Client: An asparagine sits on a target helix, in the middle of the site this nanobody covers. What are the two proteins?

Consultant: The target is a Leeuwenhoekiella histidine kinase with a response regulator receiver, possibly just one domain of it. All structures and effects here are computed predictions, and real binding may differ.

Client: Here is the target sequence: MIATKEAHILTVDDNPVNLFLINTIVKKILPDAQIYQAKSGTEALEIYNTNTLHLIFMDIKLPDLNGYEVIQLIRKAEQEERTPIIVVSANNSSDPQQAHLIDGYLEKPIKYDALESILAEKL

The starting nanobody, numbered sequentially along its chain, is: QVQLVESGGGLVQAGGSLRLSCAASGSDIELRNMGWYRQAPGKQRELVAAIYGGIYIHYADSVKGRFTLSRDNAKNTVYLQMNSLKPEDTAVYYCNVKYRGPYWGQGTQVTVSS

Consultant: That asparagine is target N49. Each mutant is compared with the current lead, initially this starting nanobody.

Client: True or false: I55->E, in the binder's CDR2, would outperform the start.

Consultant: True, by prediction. Isoleucine rests against target K76, whereas glutamate forms a salt bridge with it, probably a better match for a positive side chain. This mutant becomes the current lead.

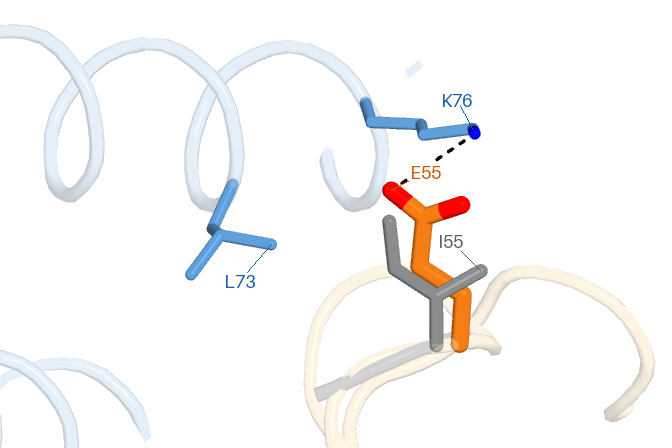
I55->E beside target L73 and K76, with the old side chain gray, the new one orange and target residues blue. Only one of the repeated predictions is pictured each time, with dashes for its possible hydrogen bonds; the text goes by what most predictions agree on, which may be fewer bonds.

Client: Does P102->T, in CDR3, strengthen the binder's hold?

Consultant: No, predicted binding weakens. Proline lies against target T50 and N51; threonine instead hydrogen-bonds to the N49 backbone, which binder N96 stops doing. Binder Y37 gains a bond to target E46, but that apparently cannot replace the ring's fit.

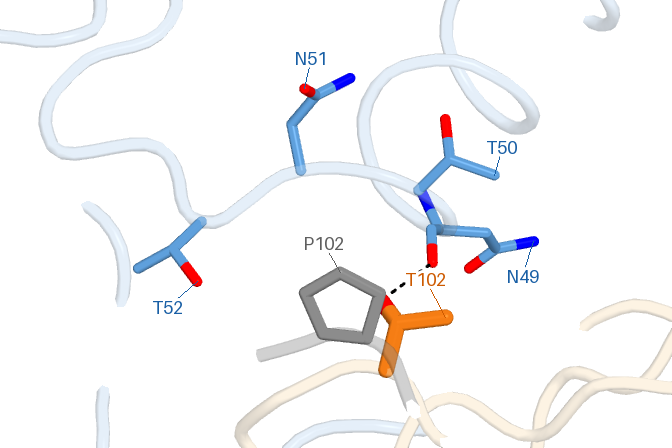
P102->T near target N49, T50 and N51.

Client: Quick question: does Y99->E + G101->R, in CDR3, improve binding?

Consultant: Yes, modelled binding goes up, and both changes carry forward. The new residues only graze target E81 and T52, respectively. Elsewhere, binder R32 gains a salt bridge to E81, while binder K98 loses its bond to the target N51 backbone. The benefit may be indirect, and neither change can claim it alone.

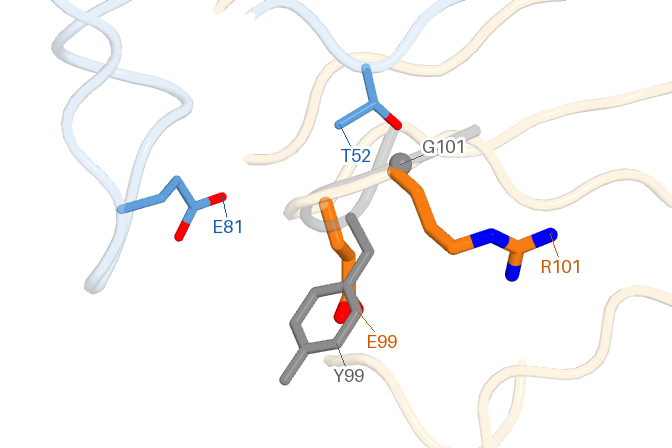
Y99->E + G101->R with target T52 and E81.

Client: After R101->K, does it bind more or less avidly?

Consultant: Apparently neither; the prediction is about level. Both side chains are positive and merely brush target T52, so R101 stays.

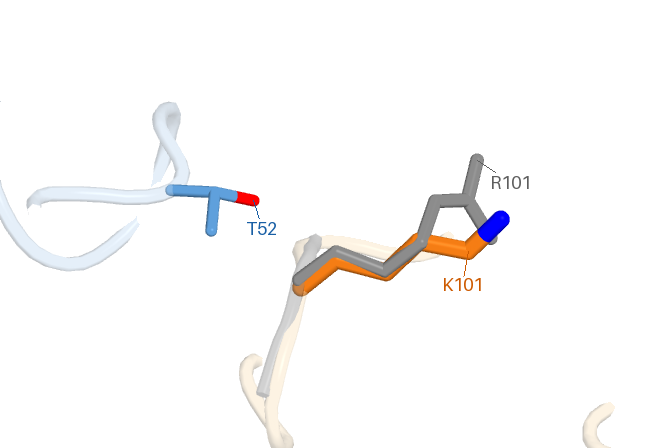
R101->K next to target T52.

Client: True or false: N33->F, in CDR1, would beat the current lead.

Consultant: True, it is expected to. Asparagine touches and hydrogen-bonds to target N49. Phenylalanine gives up that bond but nestles among L45, Y48, N49, L73, I74 and A77, likely burying a largely hydrophobic pocket. Binder Y56 also reaches target L45, and binder N96 adds a bond to N49. F33 joins the current lead.

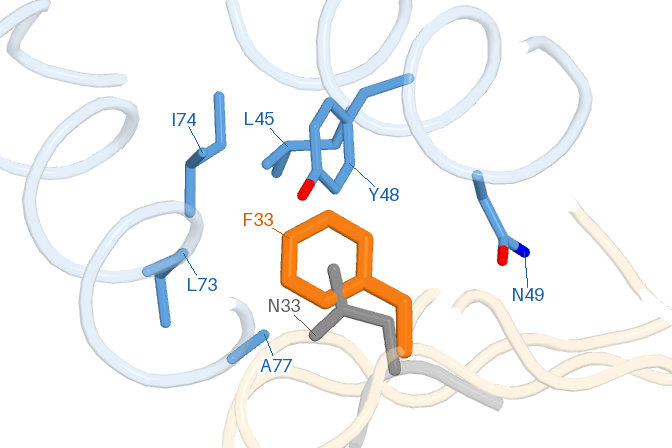
N33->F among target L45, Y48, N49, L73, I74 and A77.

Client: Does P102->L tighten the grip?

Consultant: No, computed binding gets much weaker. Leucine keeps target T50 but loses N51; binder W104 leaves T50, and N96 drops its new bond to N49. Since threonine also does worse, proline's rigid shape probably matters more than hydrophobicity.

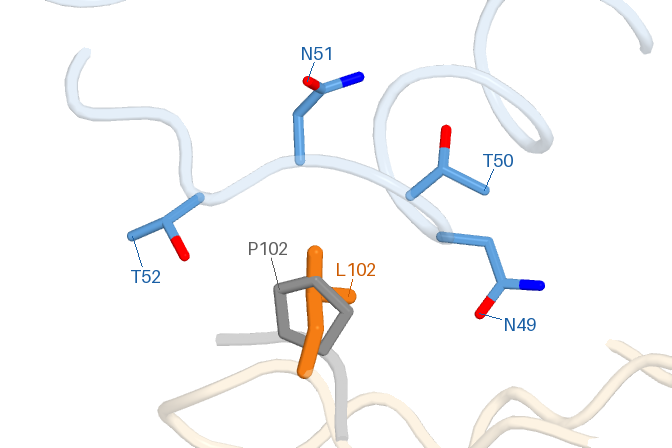
P102->L near target T50 and N51.

Client: Does reverting with E55->I + R101->G help?

Consultant: No, predicted binding stays about the same. Isoleucine keeps contact with target L73 but loses the K76 salt bridge, while glycine skims T52 as arginine does. The bridge seems dispensable here, though the changes could offset each other. The current lead stands.

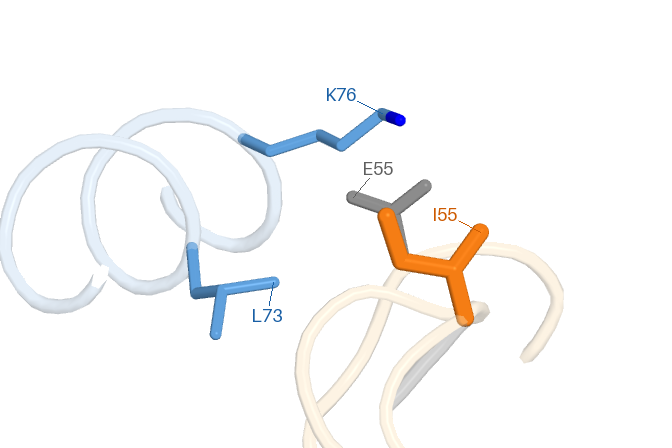
E55->I beside target L73 and K76.

Client: Is binding more or less avid with R100->L, in CDR3?

Consultant: It looks unchanged in the prediction. Leucine still leans on target E81 but lacks arginine's hydrogen bond to the L53 backbone, suggesting that bond adds little. R100 remains.

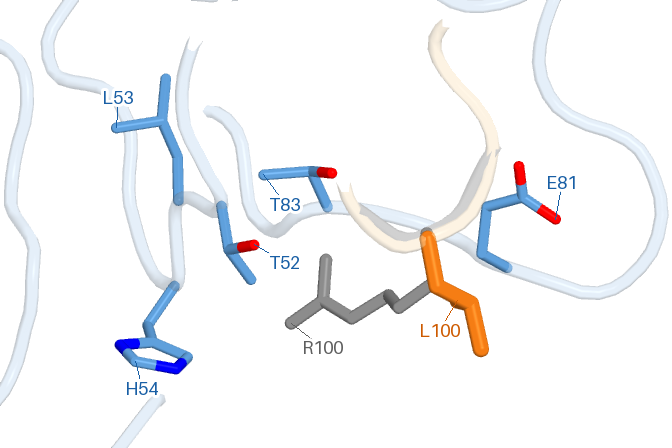
R100->L near target L53 and E81.

Client: True or false: L31->P, in CDR1, would outperform the current lead.

Consultant: False, the two are predicted to tie. Leucine rests on target K76, while proline makes only glancing contact with K76, A77 and Q79. This edge seems tolerant, and L31 is kept.

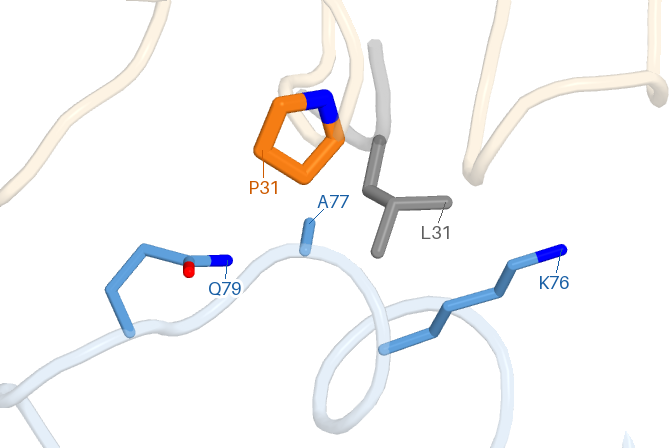
L31->P beside target K76, A77 and Q79.

Client: Does G35->D, in CDR1, strengthen binding?

Consultant: No, expected binding falls sharply. Glycine hardly meets target N49; aspartate hydrogen-bonds to it, and binder K98 gains backbone bonds to target Y48 and N51. But binder Y52 and N96 lose their respective contact and backbone bond with N49, and Y56 leaves target L45. The added side chain may crowd its neighbours.

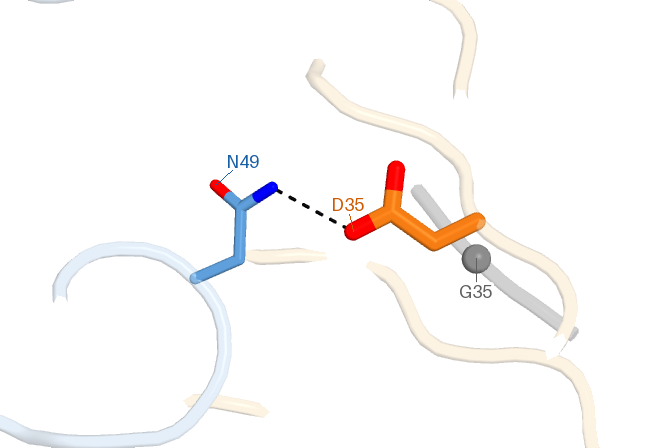
G35->D facing target N49.

Client: Does the uncharged G35->Q bind better?

Consultant: No, it is predicted to bind far worse. Glutamine presses against and bonds to target N49, and K98 gains the same bonds. Yet Y52 and Y56 lose the same contacts, and binder F33 slips off target I74. That points to lack of room rather than charge alone.

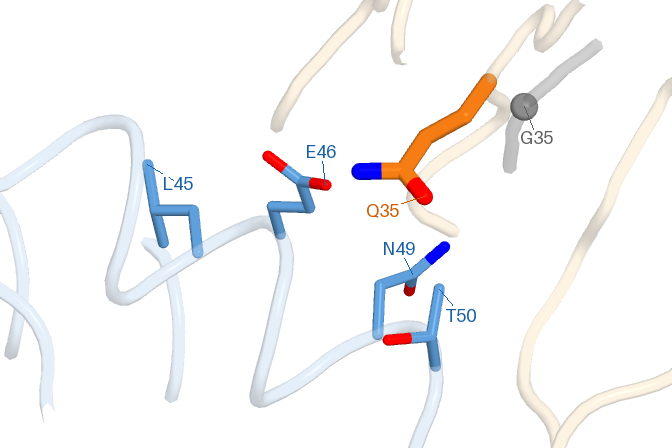
G35->Q with target L45, E46, N49 and T50.

Client: After A50->R + K98->Q, in CDR2 and CDR3, is binding more or less avid?

Consultant: Far less, the prediction suggests. In the current lead, binder A50 has no steady target contact and K98 lies along target Y48 and N49. The mutant cannot be placed reliably on the target, so contacts cannot explain the drop or assign it to either change.

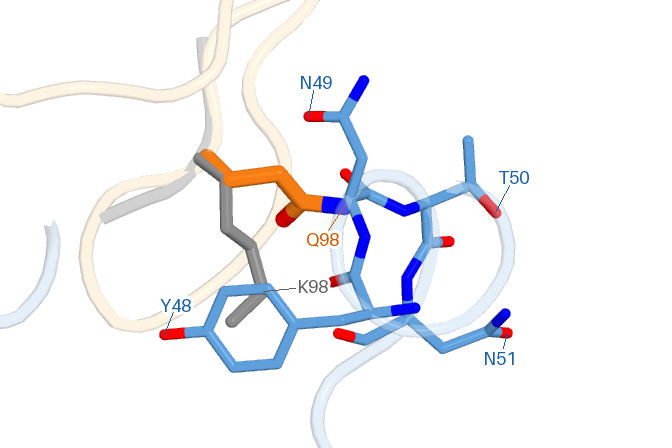
K98->Q, laid onto the earlier design's pose, near target Y48, N49, T50 and N51.

Client: True or false: G35->S + E55->V would beat the current lead.

Consultant: False, it is expected to underperform. Serine hydrogen-bonds to target N49, while valine loses the K76 salt bridge and scarcely reaches L73. Either change could be responsible.

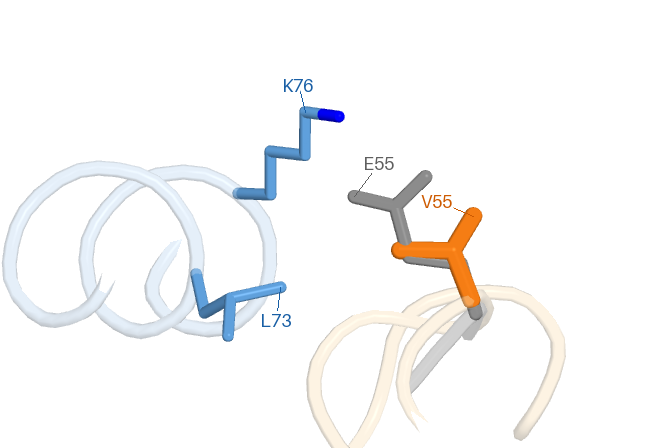
E55->V beside target L73 and K76.

Client: Does R32->Y, in CDR1, give a firmer hold?

Consultant: No, the modelled hold weakens. Arginine bonds to the target A77 backbone and pairs with E81. Tyrosine lies against K76 and A77, apparently a poor exchange for those polar links.

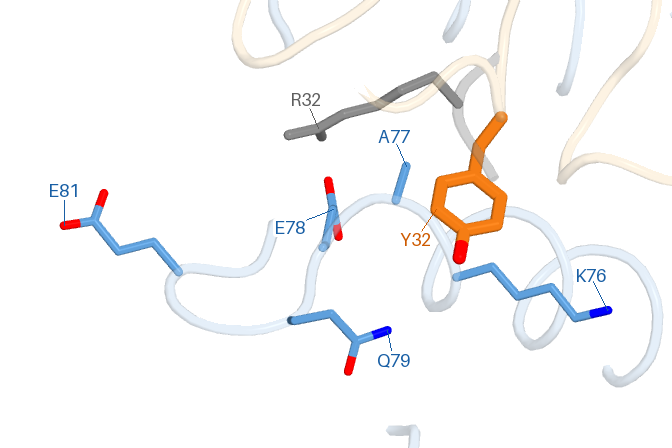
R32->Y near target K76, A77 and E81.

Client: Does F33->S + H58->K, in CDR1 and CDR2, raise binding?

Consultant: No, computed binding drops. Serine only brushes target N49 and A77, while lysine touches T42 as histidine does. Binder Y52 gains target E46, and Y56 shifts from L45 to T42. The emptied pocket is the likelier cause, though the pairing prevents certainty.

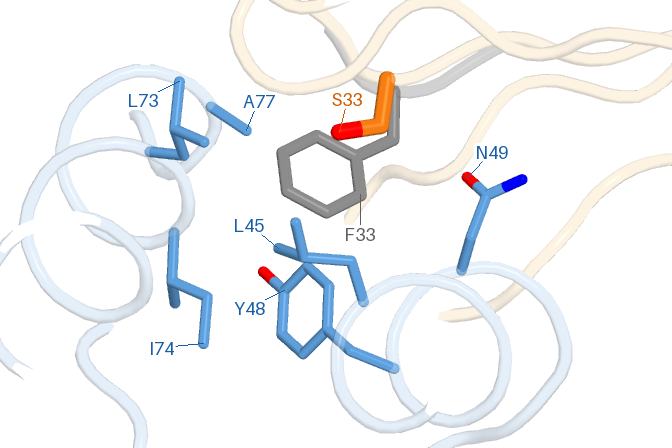
F33->S among target L45, Y48, N49, L73, I74 and A77.

Client: With G35->S + E55->W, more avid or less?

Consultant: Less avid, by prediction. Serine again bonds to target N49, and tryptophan makes no lasting contact, giving up L73 and K76. Serine is shared with the valine mutant, but neither pairing isolates it.

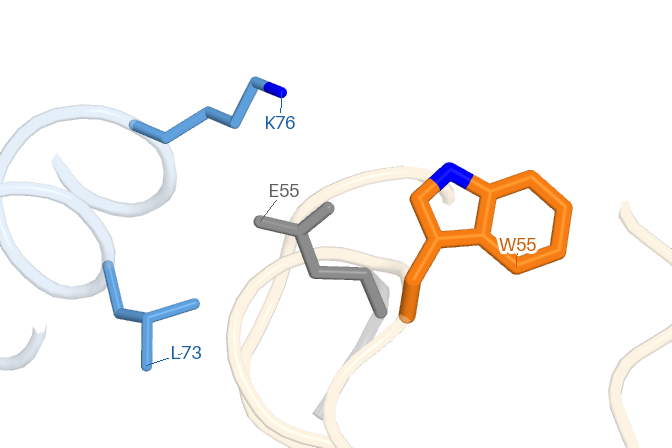
E55->W near target L73 and K76.

Client: True or false: R32->E would outperform the current lead.

Consultant: False, it is predicted to fall behind. Like tyrosine, glutamate touches target K76 and A77 but loses the backbone bond and the E81 salt bridge. Binder Y52 gains target E46 and K98 bonds to the Y48 backbone, seemingly too little to compensate.

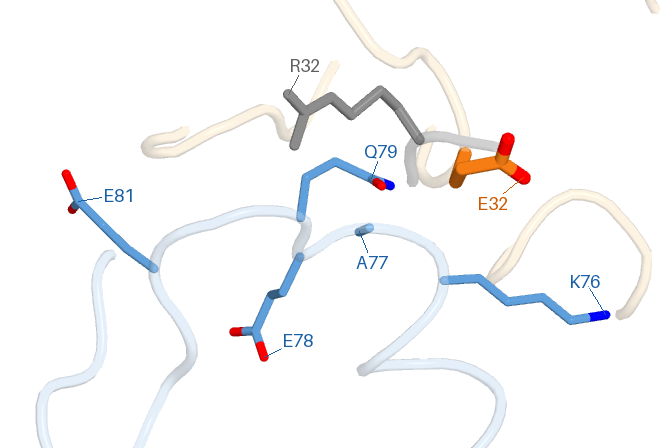
R32->E near target K76, A77 and E81.

Client: Does Y52->F, in CDR2, strengthen binding?

Consultant: No, expected binding stays roughly where it is. Both rings cover target L45 and N49, with phenylalanine adding E46. The hydroxyl seems unimportant, and Y52 stays.

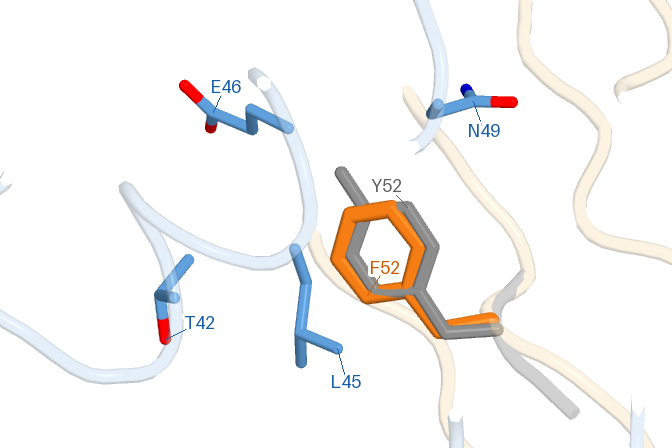
Y52->F beside target L45, E46 and N49.

Client: Which design is best overall?

Consultant: The mutant with N33->F + I55->E + Y99->E + G101->R. It is predicted to bind far better than the start, with a confidently modelled interface.

Its sequence is: QVQLVESGGGLVQAGGSLRLSCAASGSDIELRFMGWYRQAPGKQRELVAAIYGGEYIHYADSVKGRFTLSRDNAKNTVYLQMNSLKPEDTAVYYCNVKERRPYWGQGTQVTVSS

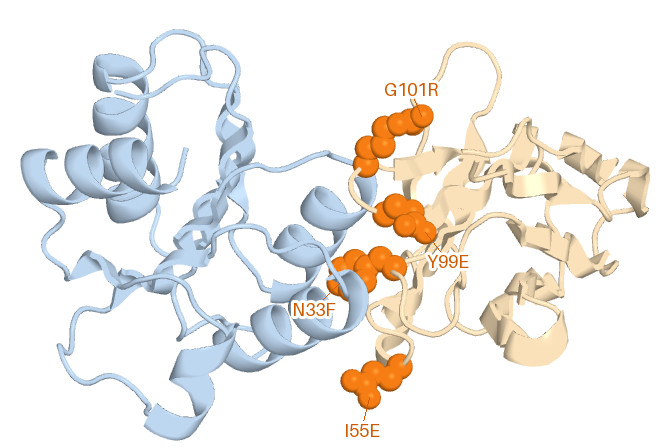
The final complex, with the target pale blue, the binder pale orange and side chains that differ from the start as orange spheres.

Client: What does this target want from a binder?

Consultant: The predictions favor an aromatic ring at binder position 33, filling the pocket around target L45, Y48, L73, I74 and A77. They favor arginine at 32 for target E81 and the A77 backbone, proline at 102 against T50 and N51, and glycine at 35, leaving room where binder Y37 and N96 hydrogen-bond to N49.

Binder Y52, Y56 and K98 complete the core, with phenylalanine also acceptable at 52. Glutamate at 55 suits target K76, though its advantage depends on context. Positions 31, 100 and 101 tolerate the replacements tried, and E99 is no proven anchor, since it sits near the like-charged target E81.

The predictions argue against adding a side chain at 35, replacing R32 or P102, or combining A50->R + K98->Q. Above all, they discourage buying a new hydrogen bond to N49 at the cost of the fit around it.